# Side-chain replacements in a nanobody against Streptococcus PduH

The site on the Streptococcus PduH protein poses a mixed chemical problem. A helix rich in small side chains lies beside a strand bearing larger hydrophobic ones, and charged residues border both. A binder has to cover the nonpolar surface while accommodating the polar groups around it.

Target sequence: MELAYTRKPTIRLIATDNAPADKVAQIGYGIEEEGIPFSLVSPDELSDPVSLAHVAATQSQLLVGIACDGRDAVLHYRNLPLEKFIYRIKDYSAIPDHVLRLFGSNAARLVKGVPFKKSDLLETSF

Starting nanobody (VHH) sequence: QVQLQESGGGLVQAGDSLRLSCAASGRVSKHFVMGWFRQAPGKEREFVAGIHLATGRTHYADFVKGRFTISRDNVKNTVYLQMNSLKPEDTAVYYCAAGYLSYDWGDEDDYTYWGQGTQVTVSS

Predicted structure:
Amino acid sequence: MELAYTRKPTIRLIATDNAPADKVAQIGYGIEEEGIPFSLVSPDELSDPVSLAHVAATQSQLLVGIACDGRDAVLHYRNLPLEKFIYRIKDYSAIPDHVLRLFGSNAARLVKGVPFKKSDLLETSF
Amino acid sequence: QVQLQESGGGLVQAGDSLRLSCAASGRVSKHFVMGWFRQAPGKEREFVAGIHLATGRTHYADFVKGRFTISRDNVKNTVYLQMNSLKPEDTAVYYCAAGYLSYDWGDEDDYTYWGQGTQVTVSS
Repeated sequence: MELAYTRKPTIRLIATDNAPADKVAQIGYGIEEEGIPFSLVSPDELSDPVSLAHVAATQSQLLVGIACDGRDAVLHYRNLPLEKFIYRIKDYSAIPDHVLRLFGSNAARLVKGVPFKKSDLLETSF
Repeated sequence: QVQLQESGGGLVQAGDSLRLSCAASGRVSKHFVMGWFRQAPGKEREFVAGIHLATGRTHYADFVKGRFTISRDNVKNTVYLQMNSLKPEDTAVYYCAAGYLSYDWGDEDDYTYWGQGTQVTVSS
């Protein structure tokens, strides 16, 4: 048994091996900027990014998950239907870093229950 | 499935410099942070320095005060800790560690892979 056996409540990020690591890091910095902890892992099984984001949300005690594959970044929430992701950025490797930080910030804001930051570059499923 | 091997430890005099190396083999992810922790006898293990392999972003413990520099060679999958102006209180076993990016560089639970450690002894 490890000395610190308790599970830390974090936003869960799942990143595939081909996800651009520098861009994934920008999303993480946006979460950090809002003062909410996150953890990054690789997926157990590959799937589409919306499904992976929902899996991440189910693994999170904070109920919020993000998935990043080689093309898309998706923000999801545990209690939403699979297809009802909150935000997606397609081709996020081409997106300015401040928008990626804003995306990460919105994951933390979902945890806090405060209003999202708006950007036309964030696709919604609603 | 990542193995870490430290080298470069030894006995030196106060004020000397020493360079530690950590060679990583296996499936090293660019999403990893690699870092150094140290443990002196009778003390808890503490974070020294870390580097994010993809971006080169670094973080240092406050006690380092610019004396240590972490760097990487992604071709060799090797991380280095250059330790200058060594003091007797730097005497410890130094461990290389690797894990996925996290918000807390010093949280040992985020580091999945660990080396066996290399002894650094600084005499006065």

All structures and effects described here come from computation, not from experiment. Residues are numbered sequentially along each chain, without an antibody numbering scheme.

In the starting model, binder His31 in CDR1 lies between the target's helix and strands. In CDR2, binder Ala54, Thr55 and Arg57 follow the helix. In CDR3, binder Tyr100 and Tyr103 lie along the target segment from Pro37 to Ser42, while Leu101 spans helix and strand.

## 1. Aspartate in place of Thr55

The predicted affinity conferred by aspartate in place of Thr55 trails that of the parent sequence, here the starting design. This CDR2 threonine rests against Asp22 of the target helix, and the mutant cannot be placed with confidence. Repulsion between neighbouring carboxylates is a likely cause. Threonine is kept.

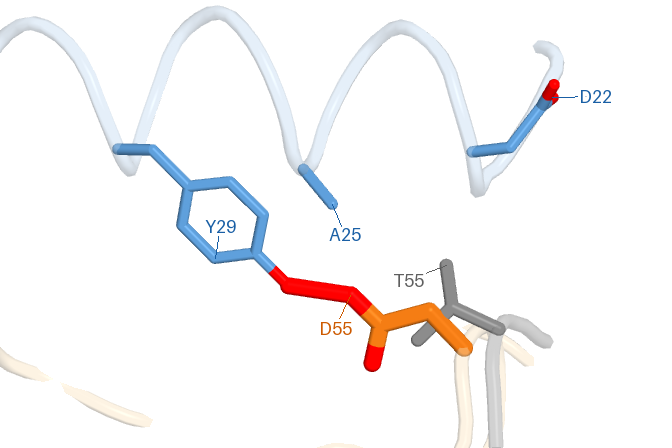
Aspartate (orange) in place of binder Thr55 (gray), with target Asp22, Ala25 and Tyr29 in blue. These views use one predicted model apiece and draw its polar contacts as dashes; the discussion ignores those that don't recur across predictions.

## 2. Isoleucine in place of Val28, proline in place of Glu108

The mutant with isoleucine in place of Val28 and proline in place of Glu108 looks, in the model, like a better binder than the parent sequence. Neither binder position, in CDR1 and CDR3 respectively, touches the target consistently before or after. The contacts do not explain the gain, and neither replacement can be credited alone. Both are carried forward.

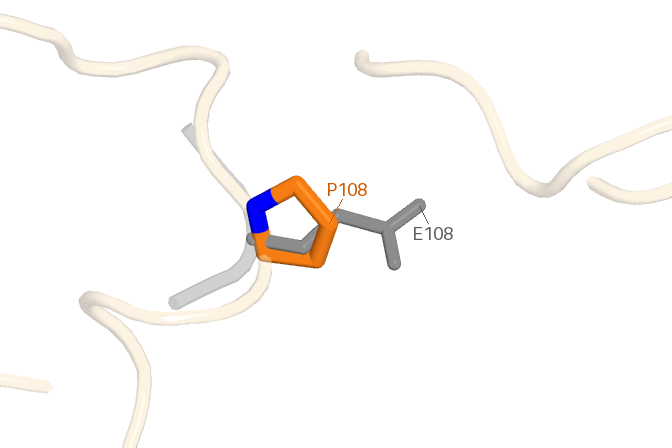
Proline in place of binder Glu108, with no target residue near enough to draw.

## 3. Valine in place of His31

Valine in place of His31 is expected to weaken binding greatly. The histidine nestles among target Ala15, Ala19, Ala21, Val24 and Leu40, and hydrogen-bonds to the backbone of Thr16 and Ala19. With valine, no reliable binding mode emerges. A short, branched hydrocarbon cannot make those bonds and probably fills the space poorly, so histidine stays.

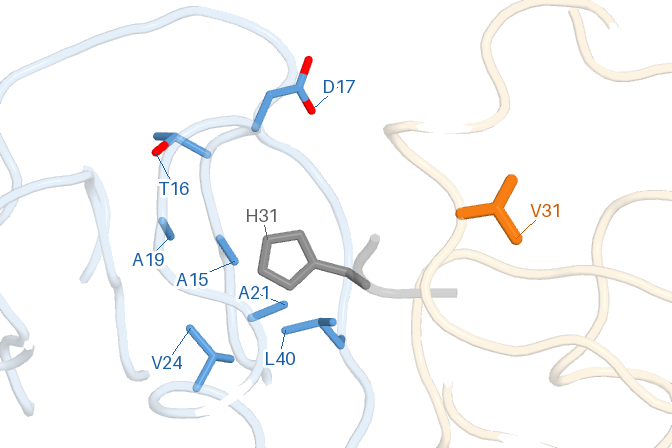
Valine in place of binder His31, laid onto the parent's pose, with target residues including Thr16, Ala19, Val24 and Leu40.

## 4. Methionine in place of Arg57, leucine in place of Tyr103

Methionine in place of Arg57 together with leucine in place of Tyr103 probably impairs binding severely, according to the prediction. In the parent, binder Arg57 lies against target Tyr29. Binder Tyr103 covers target Glu32, Ile36, Pro37 and Phe38, and shares a main-chain hydrogen bond with Phe38. The mutant has no dependable placement and is dropped. Because a charge and a ring disappear together, this mutant alone cannot apportion the loss.

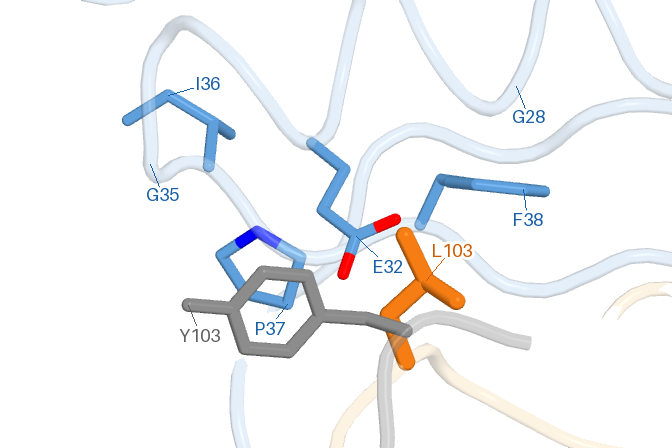
Leucine in place of binder Tyr103 in the double mutant, with target Gly28, Glu32 and Gly35 to Phe38.

## 5. Leucine in place of Tyr103

The computed affinity conferred by leucine in place of Tyr103 alone falls far below that of the parent sequence. The complex is again uncertain, so this replacement suffices for a large loss even with binder Arg57 present. The broad tyrosine ring may cover the target loop around Pro37, and steady the backbone pairing with Phe38, in a way that leucine cannot. Tyrosine is retained.

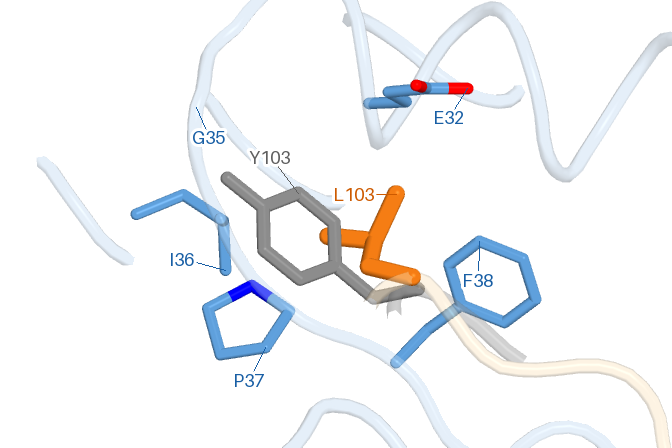
Leucine in place of binder Tyr103, with target Glu32, Gly35, Ile36, Pro37 and Phe38.

## 6. Arginine in place of His52

With arginine in place of His52, the modelled mutant looks like a much worse binder than the parent sequence. The CDR2 histidine only grazes target Ala21 and Ala25, yet the mutant finds no convincing fit. These alanines offer nothing to offset a buried charge, and probably little room for a long side chain. The parent is unchanged.

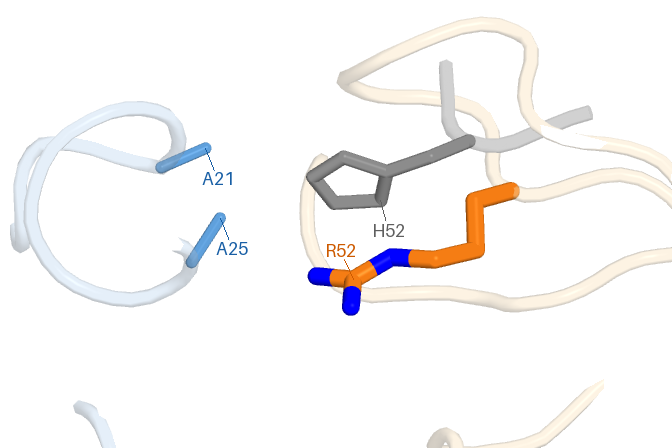
Arginine in place of binder His52, with target Ala21 and Ala25.

## 7. Phenylalanine in place of Tyr100, methionine in place of Leu101

Phenylalanine in place of Tyr100 with methionine in place of Leu101 is expected to weaken binding sharply. Binder Tyr100 lies on target Leu40 and Val41 and hydrogen-bonds to Ser42, while binder Leu101 bridges target Ala25 and Phe38. The pair removes a hydroxyl and introduces a more flexible chain, and either could account for the poorly defined complex. Neither is kept.

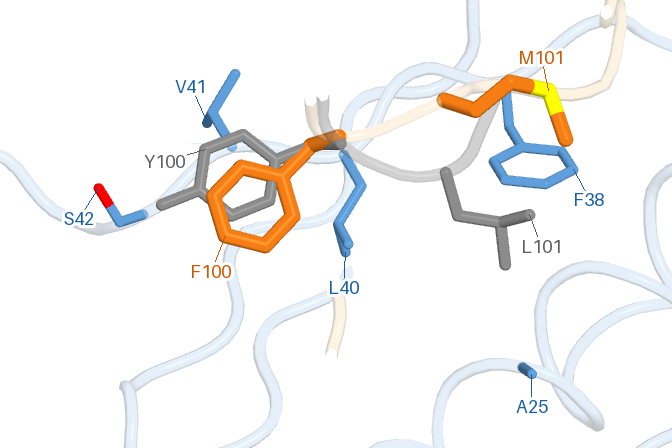
Phenylalanine and methionine in place of binder Tyr100 and Leu101, laid onto the parent's pose, with target Ala25, Phe38 and Leu40 to Ser42.

## 8. Phenylalanine in place of Tyr100

On its own, phenylalanine in place of Tyr100 probably impairs binding greatly, as modelled. Only the hydroxyl is removed, yet the nanobody's position becomes uncertain. This suggests that the hydrogen bond to target Ser42, or the polarity of the ring's tip, matters in this parent. Tyrosine remains.

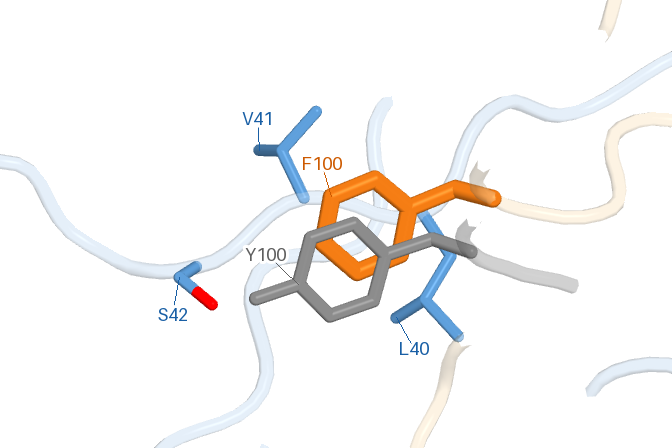
Phenylalanine in place of binder Tyr100, with target Leu40, Val41 and Ser42.

## 9. Tyrosine in place of Trp105, glutamate in place of Asp110

The predicted affinity conferred by tyrosine in place of Trp105 and glutamate in place of Asp110 exceeds that of the parent sequence. Binder position 105 makes no lasting target contact in either form. At position 110, a salt bridge to target Lys8 gives way to one with Arg7, perhaps through glutamate's longer reach. Meanwhile, binder Asp107 loses its bridge to target Lys8, and binder His31 its hydrogen bond to target Ala19. These contacts do not clearly explain the gain or assign it to one replacement. Both CDR3 changes enter the parent sequence.

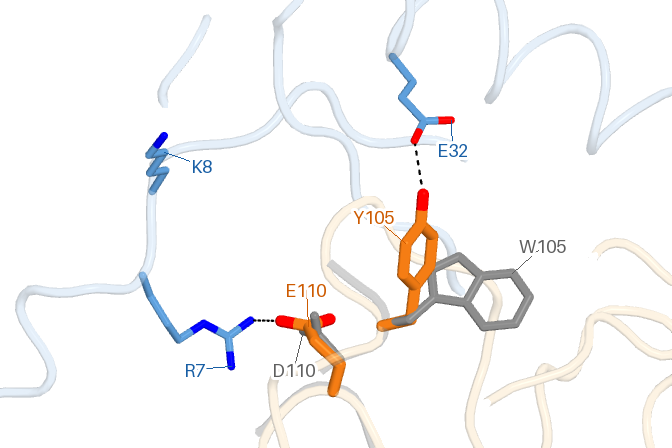
Glutamate and tyrosine in place of binder Asp110 and Trp105, with target Arg7, Lys8 and Glu32.

## 10. Histidine in place of Arg27, tyrosine in place of Leu101

The mutant with histidine in place of Arg27 and tyrosine in place of Leu101 looks, by prediction, like neither a better nor a worse binder than the parent sequence. CDR1 loses the salt bridge from Arg27 to target Asp17. The new tyrosine keeps leucine's contacts, adds target Gly28, Tyr29 and Glu32, and hydrogen-bonds to Glu32. Binder His52 and Tyr103 also gain contacts. Gains and losses may cancel, although the two replacements are not separated. Neither is adopted.

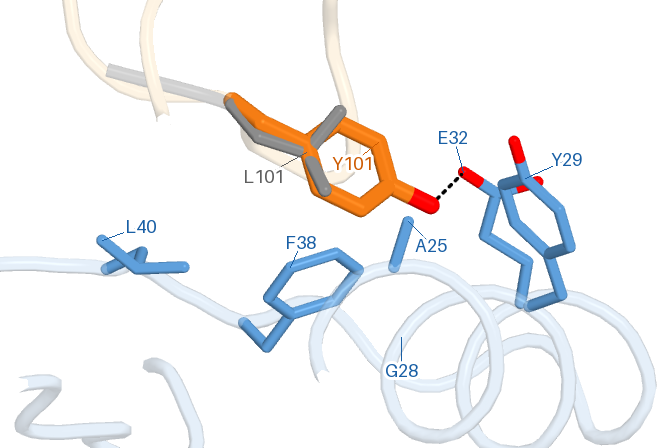
Tyrosine in place of binder Leu101, with target Ala25, Gly28, Tyr29, Glu32, Phe38 and Leu40.

## 11. Lysine in place of Tyr100

Lysine in place of Tyr100 is expected to weaken binding drastically. The parent's ring rests on target Leu40 and bonds to Ser42, whereas the mutant yields no trustworthy complex and is discarded. Lysine can donate hydrogen bonds but is charged and flexible. Taken with the phenylalanine result, this suggests that the position needs both ring and hydroxyl.

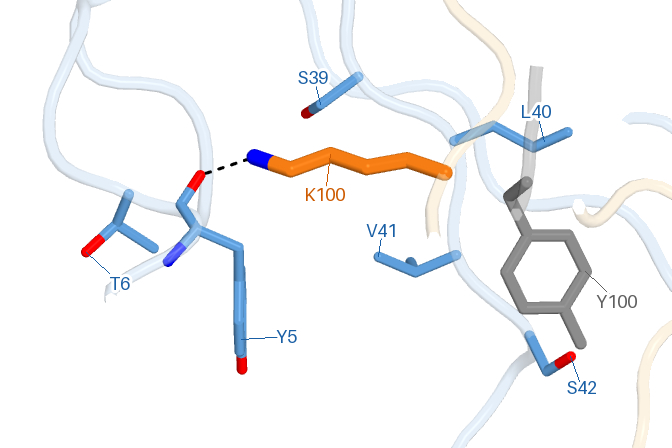
Lysine in place of binder Tyr100, with target Tyr5, Thr6 and Ser39 to Ser42.

## 12. Arginine in place of Ser102

Arginine in place of Ser102 probably impairs binding severely, judging by the computed result. This CDR3 serine merely brushes target Phe38, but with arginine the nanobody has no well-defined position. Between two residues that press on the target, there may be room for only a small side chain. Serine is kept.

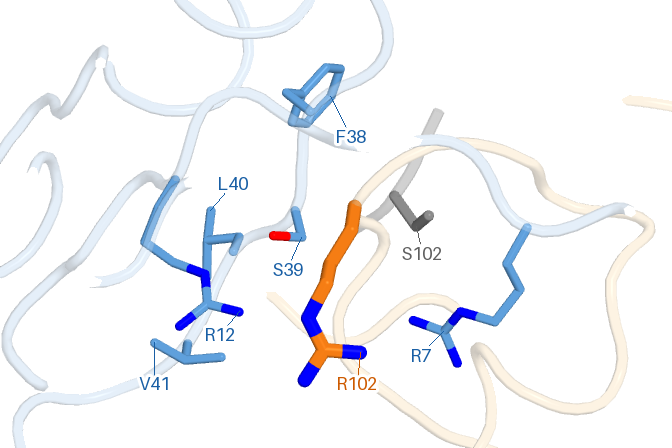
Arginine in place of binder Ser102, laid onto the parent's pose, with target Arg7, Arg12 and Phe38 to Val41.

## 13. Phenylalanine in place of Leu101

The modelled affinity conferred by phenylalanine in place of Leu101 exceeds that of the parent sequence. The ring retains target Ala25 and Phe38 and extends to Gly28 and Tyr29. Binder His52 also settles against target Ala25, and binder Thr55 against target Tyr29. Glycine, lacking a side chain, plausibly leaves a flat patch of helix that a ring covers better than leucine. Tyrosine reaches the same patch in mutant 10, where its hydroxyl or the loss of binder Arg27 may mask a benefit. Phenylalanine is carried forward.

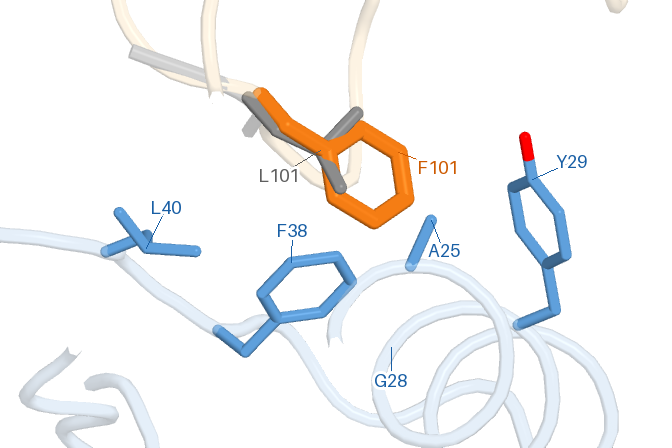
Phenylalanine in place of binder Leu101, with target Ala25, Gly28, Tyr29, Phe38 and Leu40.

## 14. Glycine in place of Arg57, phenylalanine in place of Ser102

With glycine in place of Arg57 and phenylalanine in place of Ser102, the modelled mutant looks like a far worse binder than the parent sequence. Glycine removes a side chain that lies on target Tyr29 and forms a salt bridge with Glu32. Phenylalanine adds bulk where serine only skims target Phe38. No credible arrangement results. Crowding at binder position 102 would agree with mutant 12, but either replacement could be responsible, and both are dropped.

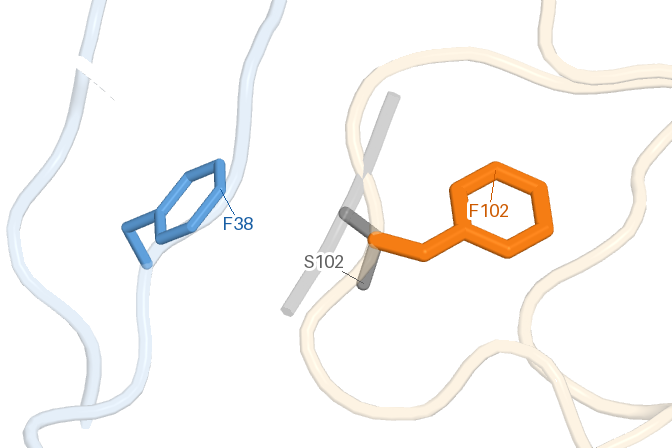
Phenylalanine in place of binder Ser102, laid onto the parent's pose, with target Phe38.

## 15. Aspartate in place of Gly106

Aspartate in place of Gly106 is expected to improve binding. Neither residue holds a steady contact with the target, but nearby binder Tyr103 gains contact with target Glu32 and Ile36. The effect may be indirect, with CDR3 becoming less flexible once glycine is replaced. Aspartate is retained.

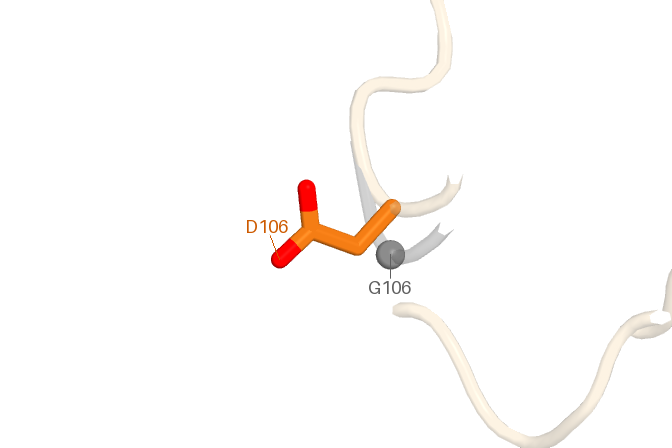
Aspartate in place of binder Gly106, with no target residue near enough to draw.

## What the target asks of a binder

Mutant 15 is the best design overall, carrying Ile28, Phe101, Tyr105, Asp106, Pro108 and Glu110. It is predicted to bind far better than the starting nanobody, although confidence in its interface is only moderate.

Final sequence: QVQLQESGGGLVQAGDSLRLSCAASGRISKHFVMGWFRQAPGKEREFVAGIHLATGRTHYADFVKGRFTISRDNVKNTVYLQMNSLKPEDTAVYYCAAGYFSYDYDDPDEYTYWGQGTQVTVSS

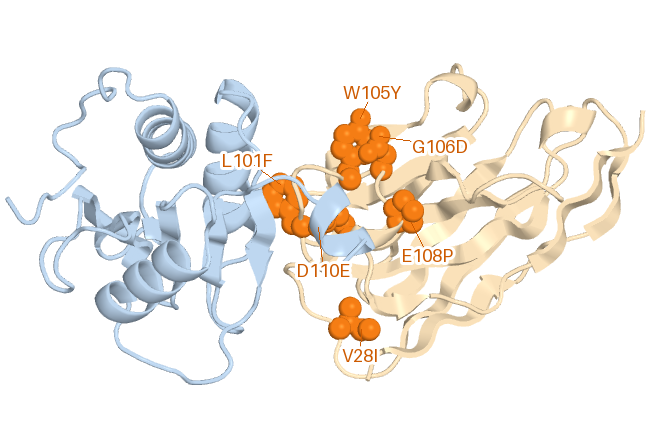
The final complex, with the target pale blue, the binder pale orange and side chains that differ from the start as orange spheres.

The predictions favor an aromatic CDR3 core. Binder Phe101 spans the target helix and Phe38, binder Tyr103 covers the target loop around Pro37, and binder Tyr100 lies on target Leu40 and Val41. Tyrosine is preferred at position 100 even though its bond to target Ser42 is absent from the final model. In CDR1, they favor His31, which combines nonpolar contact with a hydrogen bond to the target backbone.

Complementary charges line the edge: binder Arg57 pairs with target Glu32, binder Asp104 with target Lys8, and binder Glu110 with target Arg7, though none is tested alone. The predictions disfavor an acid at binder position 55, arginine at 52 or 102, and giving up the rings at 31, 100 or 103. They favor keeping compact, neutral side chains where the binder only lightly touches the target.